The target was a DUF4097 domain-containing protein from Sanguibacter.

Target sequence: MRNETWVIAEARSLRTTIAANASDGGTDAFTKGAGPVTSVVVSINAGSVRVEAHDRLDIELDVVSISDRPLAATLTDDTFKVSYDFTGIEGIVDRVKGLRDKDSADIIVRAPRTAAIRVTTVRGDVSVQDVTAPVTVTTVDGSVEAVGVTGPVSVSTAAGRVSSTGQVGPVSVKTGTGPIHLAGQLSRADVTTVSGAVSIETASGASVITTKTVSSRVALRVPADAGVDLRVRSVTGTIALDGADLRQATGLGGRTALVEHTEPGATVFLTANSVSGGVVVSHED

Starting minibinder sequence: SFYRSILKRIISPFKSALKRFKSSDDEGGEAIKFLFEILDDFGPIIALIMRAAAREDDDDDDDDDR

The two are predicted to dock like this:
């Protein structure tokens, strides 16, 4: 068991010293029994959280700015945590209790590429770069950017903007109103939104894409040589492929009829359900 | 107030969609079911926001209209 704690009341930097335990015989390694840090958990109210991968086994934390309320940073076994709470693990509801509009911090966390990342903010913006493990972000109103992540990405927000670019692997986004942009080699993309505009750009390779919206426009761009398989239901929205309106097909009953379009050898599969949002699919060029 | 404005932004599109289907005689039941399925996906975030809003009222006062 290992436990280190820092109380951060003003801008500063710190670095954990792990991985090289006493049995390795020669480092400034912090206590034994830990390999690389494998989990990073950050919870703030307002401000920003930037997570960057580095080629070290430890954590560097840079608190660039902080308001009056101090943060706690802890390293317990192989988990690094930053939050306003000094009591350890607790539910997300407990973390939100007692926050004030003025509680703010701008922080940068540099972590091993293989560390699983979990970030929670209320109004804090989140950026995560070059991580190869799962990334989970929850915010009420902050924007979220993931760049070059090769592990699964999961984002939940009420109103924040969401962008994931250079992605390799699955992405899941749930939002109320914030716009969503997903781009990369998306083996799977799942988007649920009420009114956030959705833009998805696939790269080569197979993609399974599911969207559920109320009033959002969904735009899907696929490689020029990719075949598509589309299964789209929208009560009033336009459904188009490369500028051609697919809803004009005869034989469709009612206003919620499913529109199907299948190309031989399809590698991109879209299932889209909407009430009033349109769905536009186009090939690159 | 801050948390309440966010709740309004989440809920407003649902209210608009419900008004649209309330006057329709076709597929109204399916649309409402679809809306509730989507809303369930936001349940945890809505619960968090509602608790934060209730906490704000306790701590401050509450004649705050800001």
């Amino acid at each position: 068991m290992r436990n280190e704690t820092w109380v951060i009341a003003e801008a500063r930097s710190l670095r954990t010293t792990i991985a090289a335990n006493a049995s390795d015989g020669g480092t400034d390694a912090f206590t034994k029994g830990a390999g690389p840090v494998t989990s990073v958990v950050v919870s703030i109210n307002a401000g920003s959280v930037r997570v960057e991968a580095h080629d070290r086994l430890d954590i560097e934390l840079d608190v660039v700015s902080i308001s009056d309320r101090p943060l706690a940073a802890t390293l317990t076994d192989d988990t690094f945590k930053v939050s306003y709470d000094f009591t350890g693990i607790e539910g997300i509801v407990d973390r939100v209790k007692g926050l004030r509009d003025k509680d703010s911090a701008d922080i940068i966390v540099r972590a091993p590429r293989t560390a699983a990342i979990r970030v929670t903010t209320v109004r804090g913006d989140v950026s995560v770069q070059d991580v190869t493990a799962p990334v989970t972000v929850t915010t009420v109103d902050g924007s979220v950017e993931a760049v070059g992540v090769t592990g699964p990405v999961s984002v939940s927000t009420a109103a924040g903007r969401v962008s994931s670019t250079g992605q390799v692997g699955p992405v899941s986004v749930k939002t109320g109103t914030g716009p969503i942009h997903l781009a990369g080699q998306l083996s799977r993309a799942d988007v649920t939104t009420v009114s956030g505009a959705v833009s998805i750009e696939t790269a080569s390779g197979a993609s399974v894409i599911t969207t559920k919206t109320v009033s959002s426009r969904v735009a899907l761009r696929v490689p020029a040589d990719a075949g598509v398989d589309l299964r789209v239901r929208s009560v009033t929205g336009t459904i188009a492929l490369d500028g051609a309106d697919l809803r004009q097909a005869t034989g469709l009953g009612g206003r919620t009829a499913l529109v199907e379009h299948t190309e031989p050898g399809a590698t991109v599969f879209l299932t889209a359900n909407s009430v009033s949002g349109g769905v536009v699919v186009s090939h690159e060029d | 107030s801050f948390y309440r404005s966010i709740l309004k932004r989440i809920i407003s599109p649902f209210k608009s969609a419900l008004k649209r289907f309330k006057s329709s005689d076709d597929e109204g039941g399916e649309a409402i079911k679809f809306l509730f399925e989507i809303l369930d996906d936001f349940g945890p975030i809505i619960a968090l926001i509602m608790r934060a809003a209730a906490r704000e009222d306790d701590d401050d006062d509450d004649d705050d209209d800001r």

All structures were computer models, and the effects on binding were predicted from them rather than measured.

In round 1, variant p.Pro13Ala + p.Phe42His showed a predicted loss in affinity for the target. Neither it nor the starting binder could be placed reliably on the target, so contacts could not explain the loss. The starting binder remained the parent sequence.

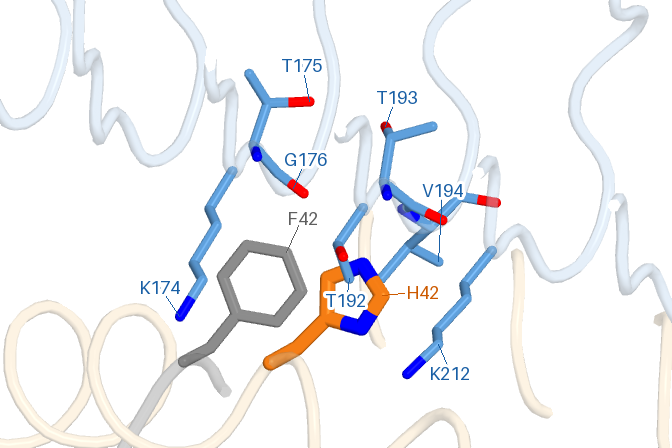
The p.Phe42His site with target Lys174, Thr192 and Val194, showing the old side chain in gray, the new one in orange and target residues in blue. Throughout, dashed lines are the polar contacts of just the one model drawn; a bond that most other predictions lack is treated as absent in the text.

In the p.Ile49Ala + p.Ala52Val variant of round 2, predicted recognition of the target was better. The binder now took up a defined position, with Val52 of its second helix against Val96 in a target helix. Binder Ala49 had no consistent partner. The new hydrophobic contact may have helped, as may the reduced bulk at position 49. Both mutations were carried forward.

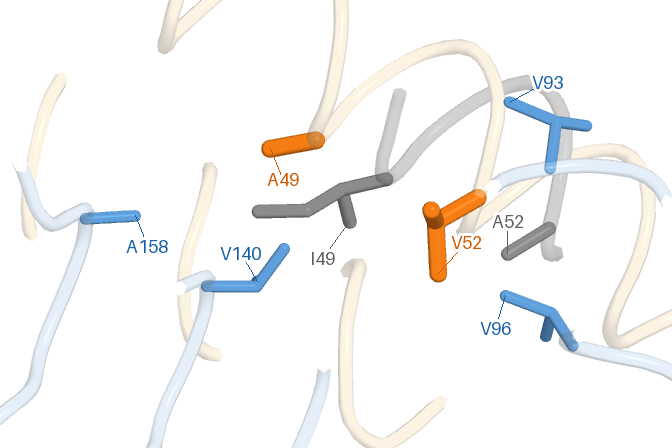
The p.Ile49Ala + p.Ala52Val sites with target Val93, Val96, Val140 and Ala158.

Round 3 built p.Ala31Met from the new parent sequence, and it was predicted to be the stronger binder. Ala31, in the binder's second helix, had made no lasting contact, whereas methionine reached target loop residues Val235 and Val275. Its long, flexible, nonpolar side chain probably covered a hydrophobic patch beyond the reach of alanine. The mutation was kept.

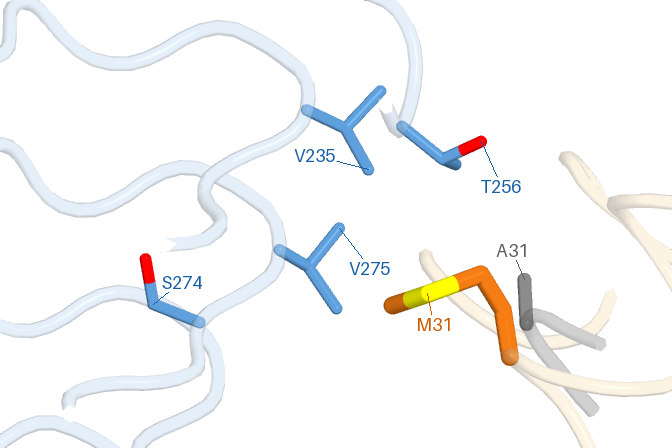
The p.Ala31Met site with target Val235, Thr256 and Val275.

In round 4, p.Phe42Ile + p.Arg55Ala + p.Asp58Glu greatly raised predicted affinity. Binder Phe42 had lain across target Lys174 to Gly176 and Thr192 to Val194, while the smaller isoleucine met only Lys174. Binder Arg55 had formed a salt bridge with target Asp101 and hydrogen bonds to the backbone of Val96 and Leu99, while alanine merely grazed Val96. Binder position 58 had no regular partner before or after.

Elsewhere, binder Tyr3 gained packing and a hydrogen bond with target Asp141, and binder Ile10 reached target Val194, although the binder's Phe14 and Met31 lost some packing. The local losses did not explain so large a gain, but less bulk at position 42 may have let the first helix settle more favorably. All three mutations entered the parent sequence, their separate contributions unknown.

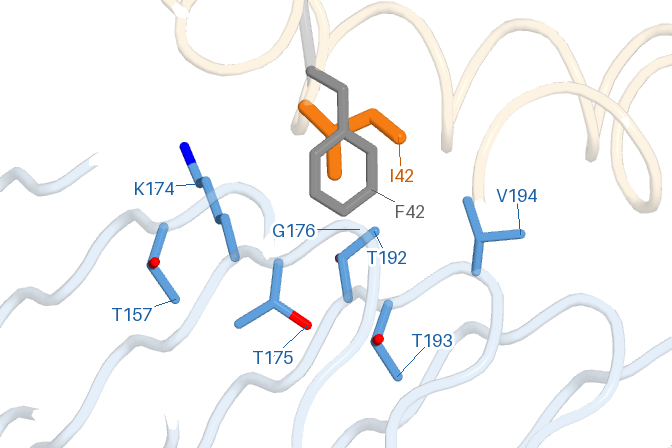
The p.Phe42Ile site with target Lys174, Gly176, Thr192 and Val194.

Variant p.Phe34Tyr, assessed in round 5, gave essentially no change in predicted affinity. Binder Phe34 had rested on target strand residues Lys212, Asn273 and Ser274. Tyrosine kept these contacts and added hydrogen bonds to the backbone of target Thr213 and Asn273, while binder Arg51 left target Val93. The cost of stripping water from the hydroxyl may have offset the new bonds. The parent sequence was retained.

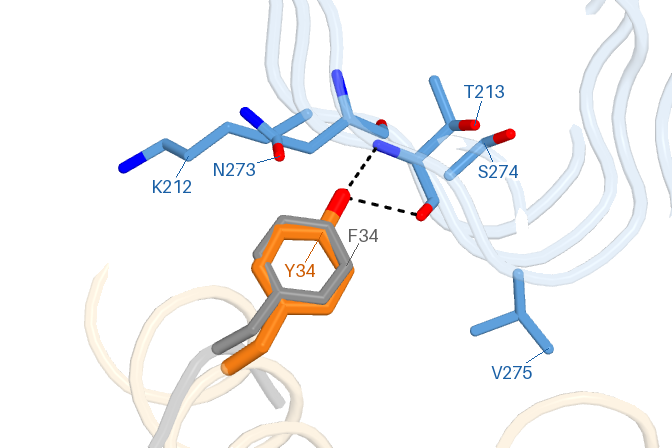
The p.Phe34Tyr site with target Lys212, Thr213 and Asn273.

In the p.Leu48Tyr variant of round 6, modelled recognition was intact but no better. Binder Leu48 had touched target Ile92 and Val140. Tyrosine instead lay against target Thr120, Thr138 and Val140 and hydrogen-bonded to the Thr121 backbone. Among other shifts, binder Tyr3 reached target Val122 but lost its hold on Asp141, so gains and losses may have cancelled. The mutation was not kept.

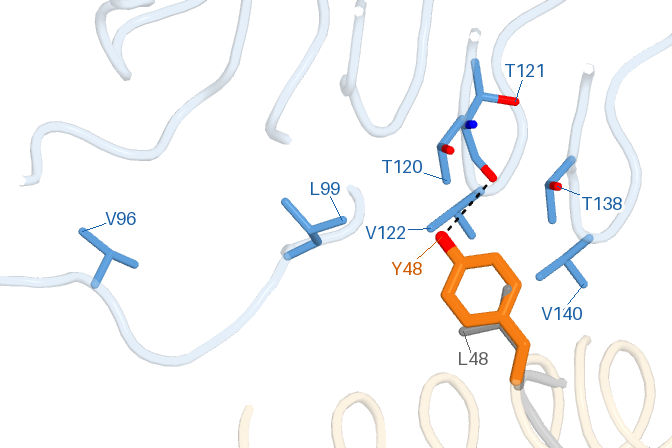
The p.Leu48Tyr site with target Thr120, Thr121, Thr138 and Val140.

Round 7 built p.Ser23Glu + p.Phe34Tyr + p.Asp59Ala from the parent sequence, and it was predicted to bind neither more strongly nor more weakly. Binder positions 23 and 59 stayed clear of the target. Binder Tyr34 again bonded to the target backbone, and binder Ala17 picked up target Val275. As in round 5, the added bonds brought no evident benefit, and the variant was set aside.

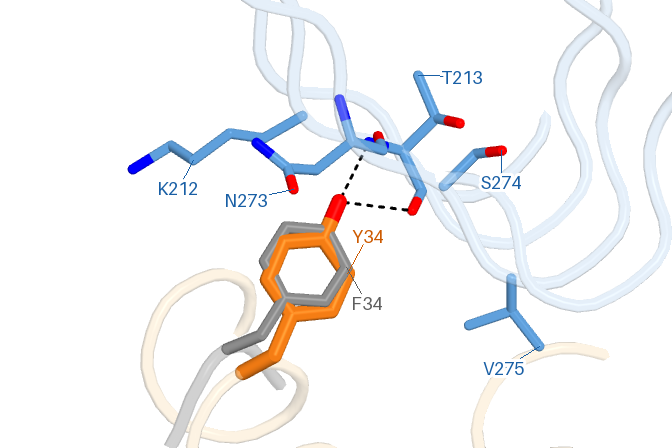
The p.Phe34Tyr site with target Lys212, Thr213, Asn273 and Val275.

In round 8, p.Tyr3Val + p.Ile10Leu + p.Val52Tyr lowered predicted affinity. Binder Tyr3 had hydrogen-bonded to target Arg123 and Asp141, which the short, nonpolar valine side chain could not do. At binder position 10, leucine kept target Gly176 and Val194 but lost Ala158 and Thr177. Binder Tyr52 added target Leu99 and Val140 to the existing Val122 contact. The first-helix losses plausibly outweighed this extra packing, and the variant was dropped.

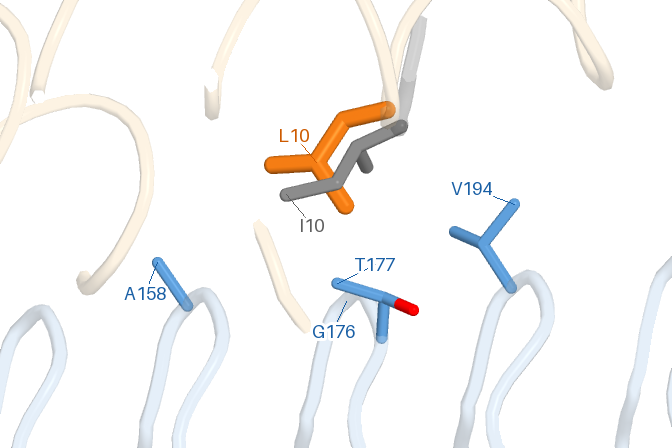
The p.Ile10Leu site with target Ala158, Gly176, Thr177 and Val194.

Variant p.Phe14Lys + p.Ile42Thr, in round 9, showed a large predicted loss in affinity. Binder Phe14 had only brushed target Val194 and Val214, and binder Ile42 had leaned on target Lys174. The variant had no reliable bound arrangement. Putting charged and polar side chains at these hydrophobic positions may have disturbed the interface or the packing between the binder's own helices. Neither mutation was kept.

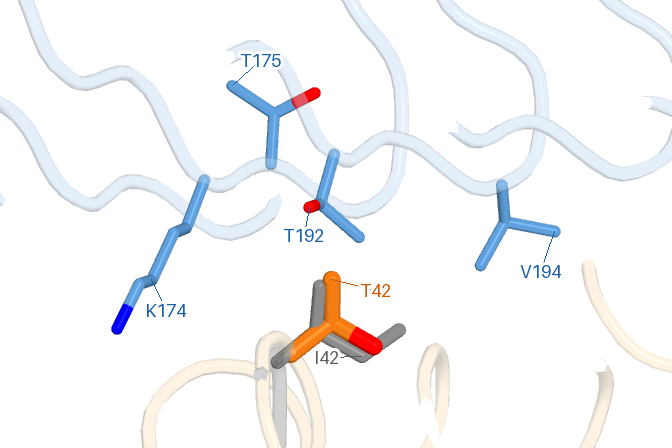
The p.Ile42Thr site with target Lys174, Thr175, Thr192 and Val194.

In the p.Tyr3Asn + p.Arg20Tyr + p.Asp41Trp variant of round 10, predicted recognition was far poorer, and the binder could no longer be placed with confidence. Binder Asp41 had made a salt bridge with target Lys212 and a hydrogen bond to Thr192, a role ill suited to bulky, neutral tryptophan. The Tyr3 ring that had engaged target Arg123 and Asp141 was also gone. Any relief of repulsion between binder Arg20 and target Arg255 apparently could not compensate, and the parent sequence stood.

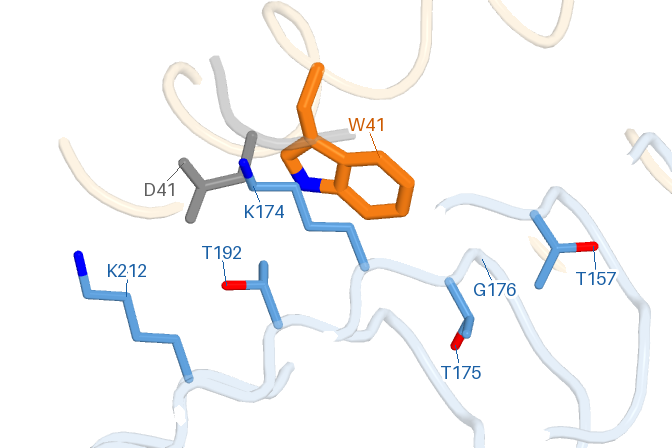
The p.Asp41Trp site with target Lys174, Thr192 and Lys212.

Built from the parent sequence in round 11, p.Phe34Tyr + p.Arg51Glu was predicted to bind about equally well. Binder Tyr34 repeated its backbone hydrogen bonds. Binder position 51 touched target Val93 as either arginine or glutamate, suggesting that this contact depended little on charge. The variant was not adopted.

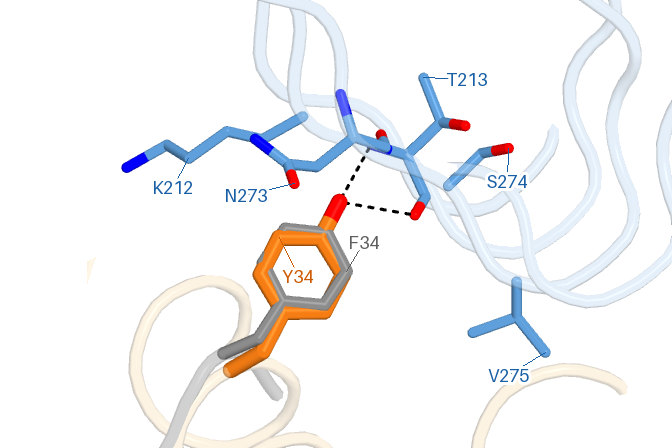
The p.Phe34Tyr site with target Lys212, Thr213, Asn273 and Ser274.

In round 12, p.Asp59Ala left predicted affinity about the same. Binder Asp59 had lacked a consistent partner, whereas alanine touched target Arg100. Binder Arg51 shifted from target Val93 to Ile92, and binder Tyr3 lost its packing against target Arg123. These small exchanges seemed to balance, and the parent sequence was unchanged.

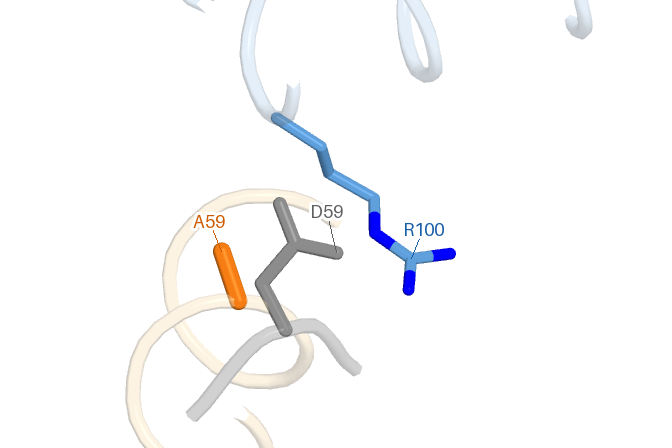
The p.Asp59Ala site with target Arg100.

Variant p.Glu27Ser + p.Leu48Ile, in round 13, gave no appreciable change in computed affinity. Serine lost the faint contact of binder Glu27 with target Arg255 and Thr256. Binder Ile48 only skimmed target Thr138 and Val140, where leucine had sat against Ile92 and Val140. Close packing here appeared dispensable, but neither mutation was carried forward.

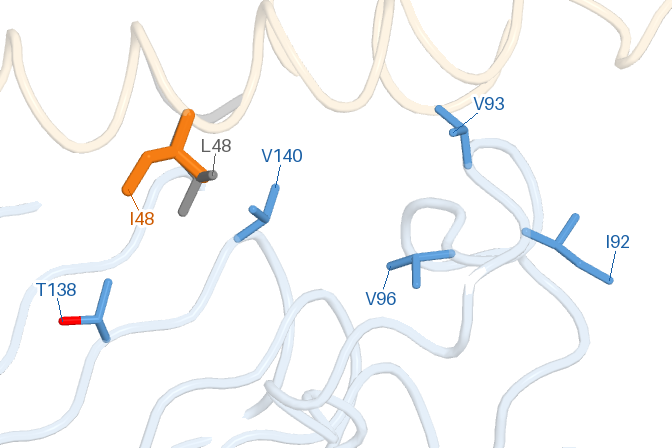
The p.Leu48Ile site with target Ile92, Thr138 and Val140.

In the p.Leu48Met + p.Ala49Leu + p.Arg66Asn variant of round 14, predicted recognition was about as good as before. Binder Met48 kept target Val140, and binder Leu49 pressed on target Ala158, which alanine had scarcely reached. The binder's terminal residue 66 remained unengaged. Lost contacts between binder Tyr3 and target Asp141, and between binder Ile42 and target Lys174, may have offset the new packing. The parent sequence stayed.

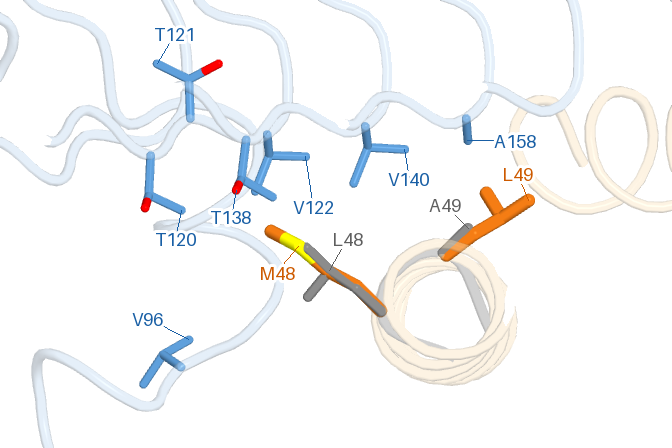
The p.Leu48Met + p.Ala49Leu sites with target Thr138, Val140 and Ala158.

Round 15 built p.Ile10Ala + p.Glu37Pro, which was predicted to be a much weaker binder than the parent sequence. Binder Ile10 had nestled among target Ala158, Gly176, Thr177 and Val194, but alanine reached only Gly176. Binder position 37 still grazed target Lys212, though proline lacks a backbone hydrogen-bond donor and may have distorted the second helix. The binder's Tyr3, Phe21 and Phe34 also lost contacts. Either mutation could have caused this broad loosening, and both were discarded.

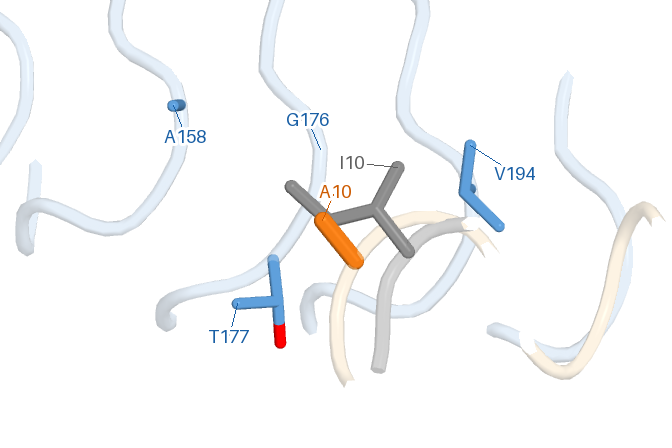
The p.Ile10Ala site with target Ala158, Gly176, Thr177 and Val194.

In round 16, p.Pro13Ile + p.Ile42Gln sharply lowered predicted affinity. Binder Ile13 added target Val214 to proline's contact with Val194. Binder Gln42 traded packing on target Lys174 for hydrogen bonds to the backbone of Thr175 and Thr192. However, binder Ile10 came away from target Ala158, Gly176 and Val194, suggesting that the new contacts displaced a more valuable set. The variant was rejected.

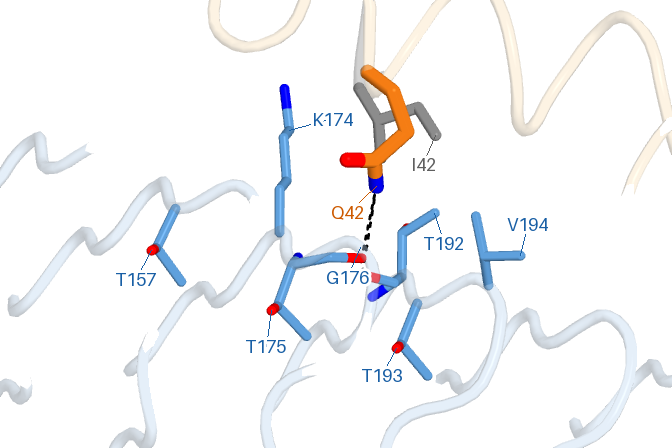
The p.Ile42Gln site with target Lys174, Thr175 and Thr192.

The best design was therefore the parent sequence from round 4, carrying p.Ala31Met + p.Phe42Ile + p.Ile49Ala + p.Ala52Val + p.Arg55Ala + p.Asp58Glu. It had a confidently modelled interface and was predicted to bind far better than the start.

Final sequence: SFYRSILKRIISPFKSALKRFKSSDDEGGEMIKFLFEILDDIGPIIALAMRVAAAEDEDDDDDDDR

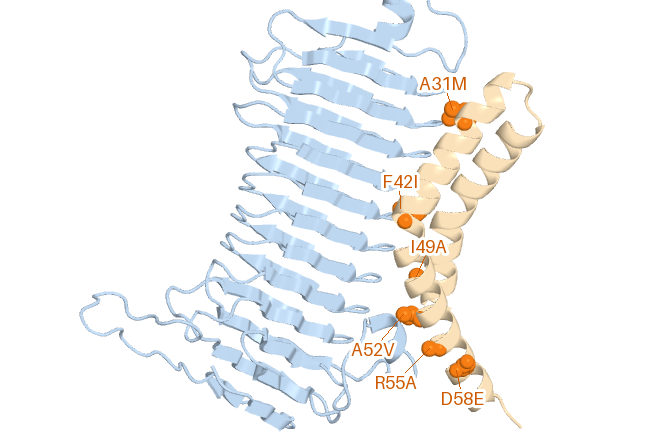
The whole final complex, with the target in pale blue, the binder in pale orange and side chains that differ from the start as orange spheres.

Against this target, the predictions favored two helices laying nonpolar side chains across the strands and loops. Methionine at binder position 31, beside target Val235, was the only gain isolated to one mutation. Binder Ile10 fitted the loops around target Gly176 and Val194, while the binder's Phe21, Phe34, Ile38, Ile45 and Val52 extended the hydrophobic face. Position 42 appeared to suit a medium-sized aliphatic residue. Polar support came from binder Tyr3, against target Arg123 and Asp141, and from the acidic binder Asp41, against target Lys212 and Thr192.

The predictions disfavored variants with a polar residue at binder position 42, alanine or leucine at 10, a replacement for Pro13, lysine at 14, proline at 37, tryptophan at 41 or a small residue at 3, although each was tested only alongside other mutations. They tolerated variation at positions 48, 51 and 59, and gave no advantage to extra hydrogen bonds from tyrosine at 34 or 48.